# Mutating a minibinder against a Lactococcus DNA 3'-5' helicase

The target is a Lactococcus DNA 3'-5' helicase, possibly just one domain of it: MSDLNQKAKLILEGIIEARSFQNVENLARFLHGSKSKKIIQHQLNLSASYGRLLSEDISYKETLNLIQQLIKADLIYENHFSNLTVLSVSKTGLDFLYGLKPYIKIKEGSEEKVKKDSNLMLELRNYRTFKAKELDRPPYMIFDNKVLSQLDSIRPKTKEAFLKINGIGPSKWEAFGQDILDMIIREGTYAGAGLDTGV

The starting design is a 77-residue minibinder: MSFMELIKFLKKKAKELDPEVAEFLEKILKETKKIFKEFEKKKKKGEVDDDDEKQFERFEAVLLNMLIFIIREEERQ

Folding the sequences together gives this model.
Amino acid sequence: MSDLNQKAKLILEGIIEARSFQNVENLARFLHGSKSKKIIQHQLNLSASYGRLLSEDISYKETLNLIQQLIKADLIYENHFSNLTVLSVSKTGLDFLYGLKPYIKIKEGSEEKVKKDSNLMLELRNYRTFKAKELDRPPYMIFDNKVLSQLDSIRPKTKEAFLKINGIGPSKWEAFGQDILDMIIREGTYAGAGLDTGV
Amino acid sequence: MSFMELIKFLKKKAKELDPEVAEFLEKILKETKKIFKEFEKKKKKGEVDDDDEKQFERFEAVLLNMLIFIIREEERQ
């Protein structure tokens, strides 16, 4: 999978966090930590998505290009009311955001070198981001990167296997363990379905 | 849930959470209500075409995104 899928998820999360009333320009400014009156007035500067693409070292121009590519790919709808433009995450975008589509292909101008993450790694990163926001904690406090790498490589299917991972204890199991096992089993169904479906 | 029921639910919940979200939602719902009503009329007559369905999906997405936001905000409380 690619960094494009991670960037796309961050943008789609930003639309939800910005309450769907941002146009393209305002969404990009929000993701880059603008201190505009509108953002502060709506308390958007308190969102976990506020400034998030800036913190990932993604340029403002790249952010604008990615938003336009997501619109072209129908992951974002640009809704034109009378004199109001509103962004929304399409059904396809929601399926991707919540892990029903393991990746997207976004056509970026010229050459793009894509780091190959597994479908599971992408799902694990998305889950971590979602839970970090839900619990109002930094993502590393949900799972650090070493734990994610171990989950992707080991792919535990039982509670015992999950708890053997370095950096995971009973607290992590109670909070996240079943969600992770379900995700791994679901990904195994996709990846191994031709071998294991019994046809 | 019908779209009119979803609209009614969103208006009620927005008033409880954030007055500015409620005001924004009122504007959007006022404009989308006519589109949804026209879509329902065409559906009953069997006159819905692909363009009608695409327009419906675009406006439905706005409401679903707001629903997701509201549910997440209620879970935080």

The binder meets the site mainly with two helices. Helix 2 lies against target Phe21, His42, Phe81 and Leu84. Helix 3 runs from target Tyr77 and Asn79, past Ile16, Ser20 and Val89, to the acidic Glu13 and Glu17.

All structures and binding outcomes here come from computation, not measurement. Each mutant is made from the best design so far, called the working design, and compared with it.

Mutant 1. Is N65Y likely to gain or lose affinity? Binder Asn65, in helix 3, packs against target Ile16, Ser88 and Val89 and hydrogen-bonds to Ser20 and the Val89 backbone. Result: it is predicted to lose a great deal. The model finds no reliable placement for the binder. A tyrosine ring is probably too large for this spot and cannot reproduce the small amide's hydrogen bonds.

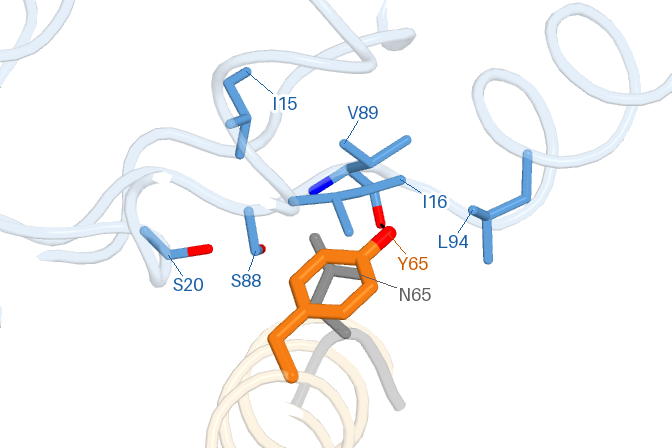
N65Y beside target Ile16, Ser20, Ser88 and Val89, with the old side chain gray, the new one orange and target residues blue. Dashes in these pictures mark polar contacts in a single prediction; the text goes by what most predictions agree on, which may be fewer bonds.

Mutant 2. In which direction does L25N push binding? Binder Leu25, in helix 2, has no lasting contact with the target. Result: predicted binding stays put. The asparagine makes no lasting contact either. Binder Asn65 loses its hydrogen bond to target Ser20, so that bond alone seems dispensable.

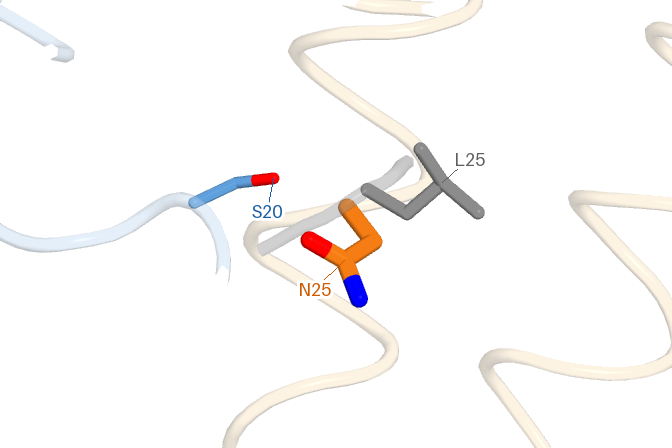
L25N, with target Ser20.

Mutant 3. Would F24I + R58Y + N65M make the binder hold the target any differently? Binder Phe24, in helix 2, rests on target Phe21, Leu84 and Val86. Binder Arg58, in helix 3, lies against Tyr77 and has a backbone hydrogen bond with Asn79, while Asn65 makes its two hydrogen bonds. Result: yes, far more weakly, by prediction. The binder shifts, Ile24 only grazes target Leu84, and Tyr58 reaches Tyr140 but loses the Asn79 bond. Met65 keeps the packing without either hydrogen bond. That loss is a plausible cause, given mutant 1, but the three mutations cannot be separated.

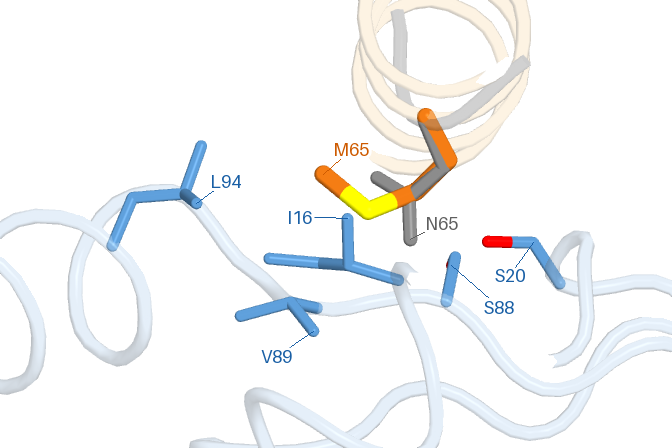
N65M, with target Ile16, Ser20, Ser88 and Val89.

Mutant 4. Is I28A + R58N + I68Y an upgrade? Binder Ile28 touches target Phe81, Arg58 contacts Tyr77 and Asn79, and Ile68 touches Leu94. Result: no, the model calls it a sideways move. Ala28 and Asn58 keep the old contacts, and Tyr68 adds target Ile16 and Tyr98. The binder moves, however, and loses hydrogen bonds to target Ser82 and Ser20, so gains and losses may cancel.

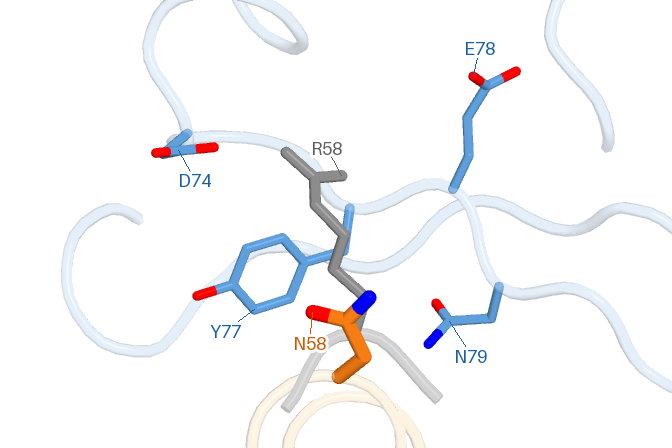
R58N, with target Tyr77 and Asn79.

Mutant 5. Should F24Y + R58W + R76D gain or lose affinity? Binder Phe24 sits on target Phe21, Leu84 and Val86, Arg58 meets Tyr77 and Asn79, and Arg76 forms a salt bridge with Glu17. Result: it is expected to lose affinity. In a shifted pose, Tyr24 trades target Val86 for His42, Trp58 adds Tyr140 and Asp144 but drops the Asn79 bond, and Asp76 loses contact. Bulk at 58 or an acid near target Glu17 could be responsible, though neither is tested alone.

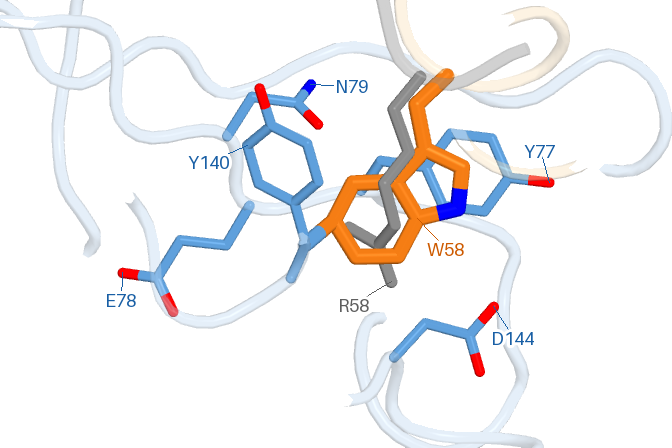
R58W, with target Tyr77, Asn79, Tyr140 and Asp144.

Mutant 6. Which way does R72L move binding? Binder Arg72, late in helix 3, forms salt bridges with target Glu13 and Glu17. Result: neither way, in the model. Leucine gives up both bridges and just brushes target Ile16. Exposed charge pairs often contribute little, because water competes for both partners, and that may apply here.

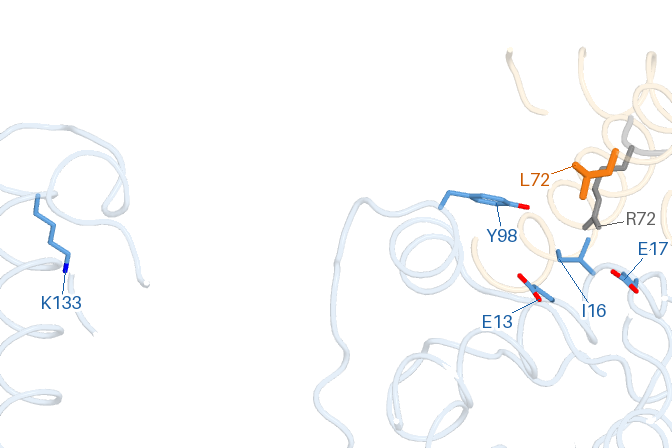
R72L, with target Glu13, Ile16 and Glu17.

Mutant 7. Would E31I change how tightly the binder holds? Binder Glu31, in helix 2, packs against target Phe81 and Ser82 and hydrogen-bonds to the serine's side chain and backbone. Result: no, predicted binding is essentially unchanged. The pose moves, and isoleucine keeps only Phe81. The Ser82 bonds appear to be optional.

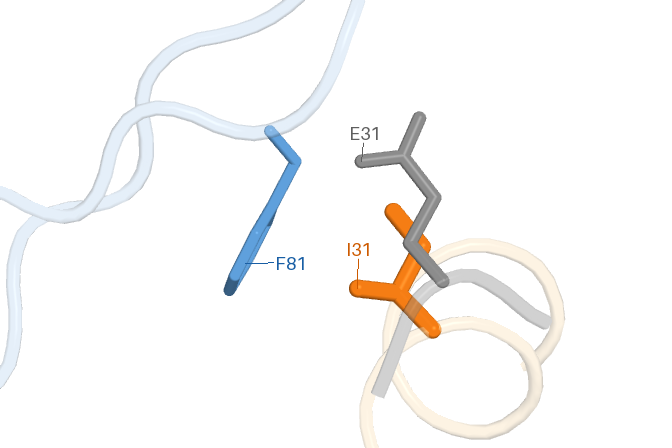
E31I, with target Phe81.

Mutant 8. Does R72T improve on the working design? Binder Arg72 pairs with target Glu13 and Glu17. Result: no, it is predicted to be level. The short threonine has no lasting target contact, which again suggests that the bridges add little.

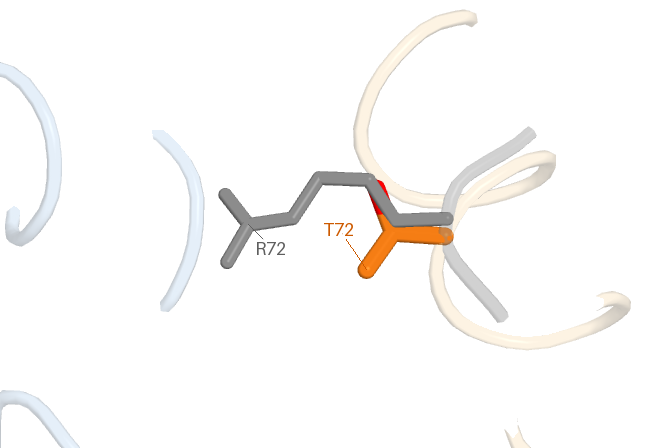
R72T, with no target residue near enough to draw.

Mutant 9. Is R72K likely to gain or lose affinity? Lysine retains the positive charge with which binder Arg72 meets the two target glutamates. Result: neither; predicted affinity holds. Lys72 forms neither bridge and only skims target Tyr98. Keeping a charge does not guarantee keeping its contacts.

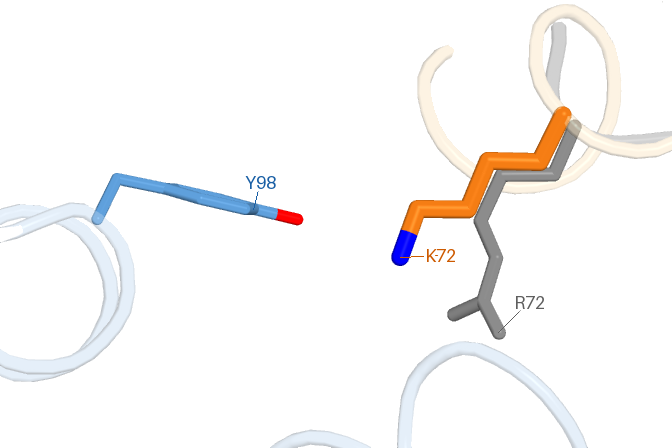
R72K, with target Tyr98.

Mutant 10. Where does F24L + R58K + R76M take binding? Binder Phe24 covers target Phe21, Leu84 and Val86, Arg58 engages Tyr77 and Asn79, and Arg76 pairs with Glu17. Result: computed binding stays where it is. Leu24 lightly touches target Phe21 and Leu84, Lys58 keeps only Tyr77, and Met76 loses contact. Neither the ring at 24 nor these arginines seem essential.

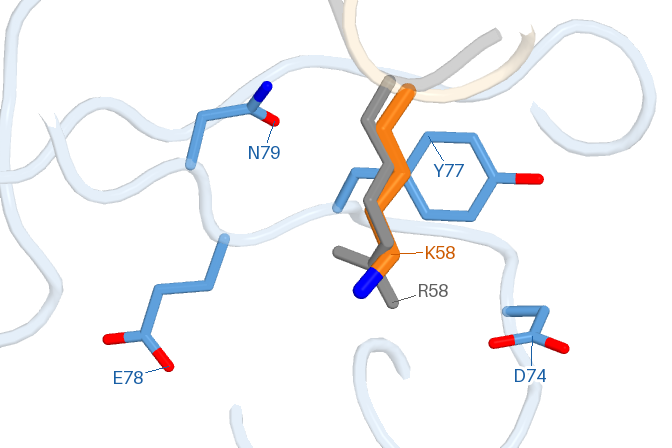
R58K, with target Tyr77 and Asn79.

Mutant 11. Would E75L make the binder behave differently? Binder Glu75, near the end of helix 3, has no regular partner on the target. Result: no difference in binding is expected. Leucine finds no partner either, so its hydrophobic surface presumably has nothing to bury against.

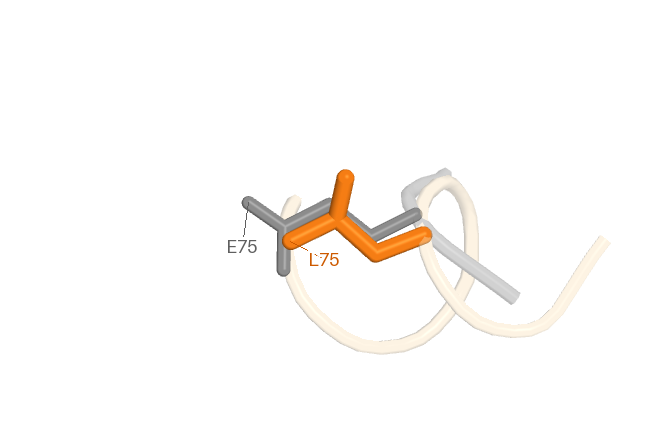
E75L, with no target residue in drawing range.

Mutant 12. Is R76M by itself an upgrade? Binder Arg76 makes a salt bridge with target Glu17. Result: no, it is a sideways step in predicted binding. Methionine leaves the target untouched, so this peripheral bridge also looks expendable.

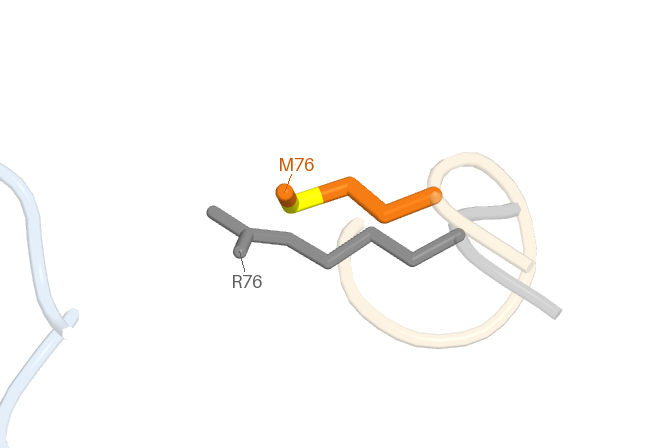
R76M, with no target residue close enough to show.

Mutant 13. Should K54W raise or lower affinity? Binder Lys54, early in helix 3, makes no persistent target contact. Result: neither, according to the model. The binder shifts, but the tryptophan still finds nothing to rest on, which probably explains why its size brings no benefit.

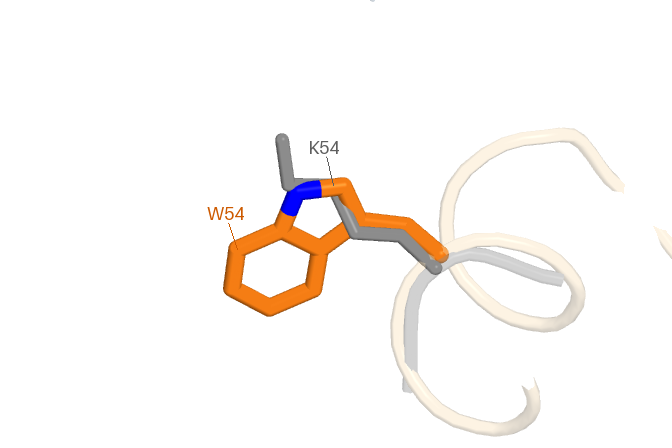
K54W, with no target residue near enough to appear.

Mutant 14. In which direction does R72I push binding? Binder Arg72 bridges to target Glu13 and Glu17. Result: predicted binding does not move. Isoleucine makes no lasting contact. With leucine, threonine and lysine also tolerated, the position appears indifferent to charge and shape.

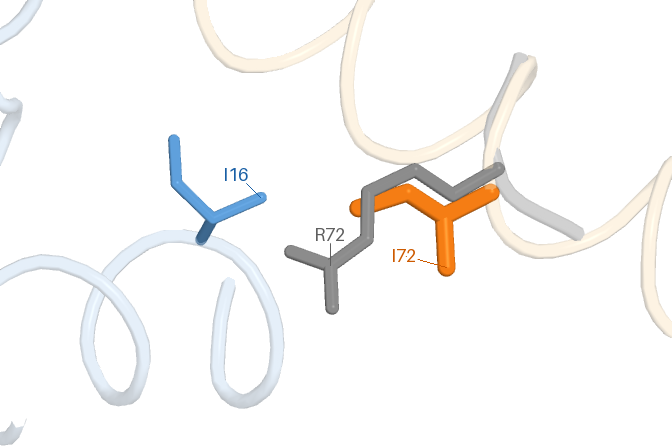
R72I, with target Ile16.

Mutant 15. Would R58K + M66I + F69Y alter binding? All three lie in helix 3. Binder Arg58 contacts target Tyr77 and Asn79, Met66 grazes Arg19, and Phe69 packs against Arg19. Result: yes, it is predicted to bind more strongly and becomes the working design. Lys58 keeps both contacts, Ile66 loses touch with the target, and Tyr69 adds a hydrogen bond to Arg19 while still packing on it. Elsewhere, binder Asp18 lets go of Arg19 and binder Glu20 leaves His42. Tyrosine suits an arginine partner, offering both a ring and a hydroxyl, so it is a plausible contributor, but no mutant isolates it.

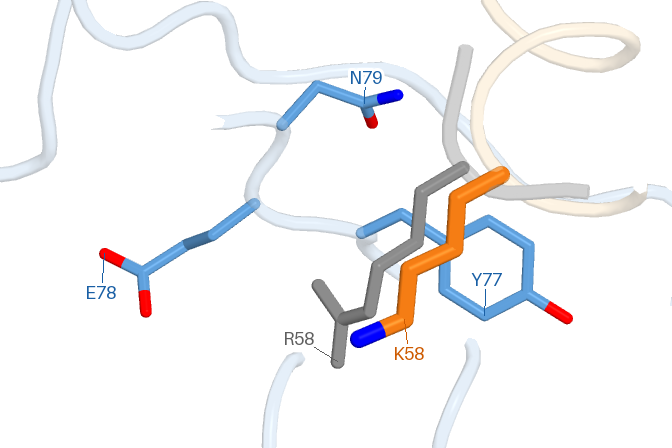
R58K, with target Tyr77, Glu78 and Asn79.

Mutant 16. Is F24Q an upgrade? In the current working design, binder Phe24 packs only against target His42. Result: yes, it is a predicted upgrade and is carried forward. Gln24 keeps His42, adds target Phe21 and hydrogen-bonds to Arg19. Binder Ile28, Gln55 and Phe59 also pick up contacts. The amide probably suits this partly polar patch because it can both pack and hydrogen-bond, whereas phenylalanine only packs.

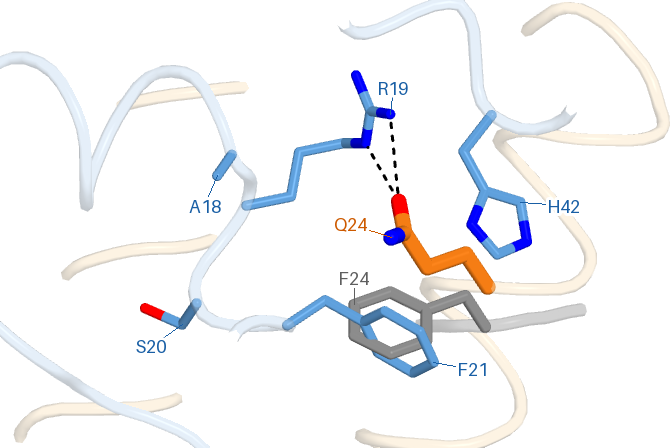
F24Q, with target Arg19, Phe21 and His42.

Mutant 17. Is K37R likely to gain or lose affinity? Binder Lys37, in helix 2, does not regularly reach the target. Result: neither; modelled affinity holds. Arginine keeps the charge and likewise makes no lasting contact.

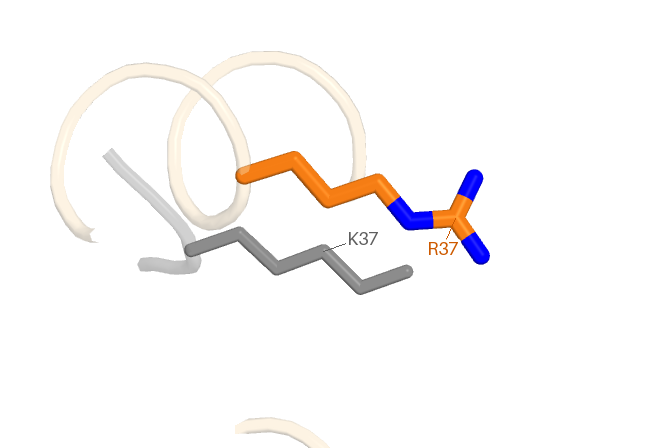
K37R, with no target residue within drawing distance.

The best design overall is mutant 16, which carries F24Q + R58K + M66I + F69Y. It is predicted to bind far better than the start, with a confidently modelled interface: MSFMELIKFLKKKAKELDPEVAEQLEKILKETKKIFKEFEKKKKKGEVDDDDEKQFEKFEAVLLNILIYIIREEERQ

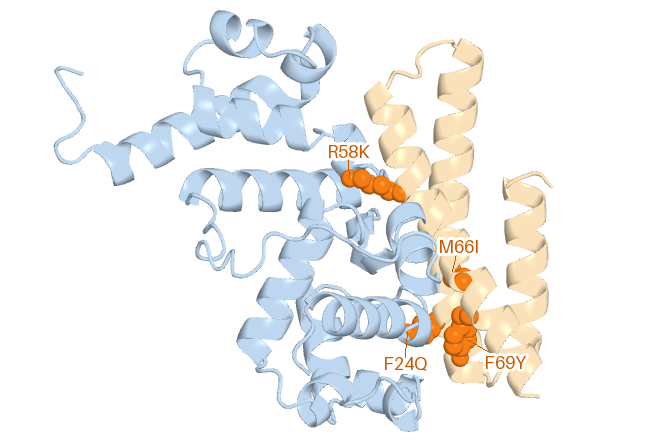
The final complex, with the target pale blue, the binder pale orange and the side chains that differ from the start as orange spheres.

What does this target want from a binder? The predictions favor keeping a small amide, Asn65, against target Ile16, Ser20, Ser88 and Val89. Around target Arg19 they favor side chains that both pack and hydrogen-bond: Gln24, tested singly once Tyr69 was in place, and Tyr69, tested only in combination. Binder Lys58 holds target Tyr77 and Asn79, as arginine and asparagine also can. Binder Phe59, Ala61 and Val62 supply nonpolar packing nearby, though they are never varied.

The predictions argue against tyrosine at 65 and, less firmly, against methionine there, large rings at 58 and an acid at 76, which appear only in weaker combinations. They show little reward for the salt bridges at 72 and 76, or for hydrophobic side chains at 54 and 75, where the target stays out of reach.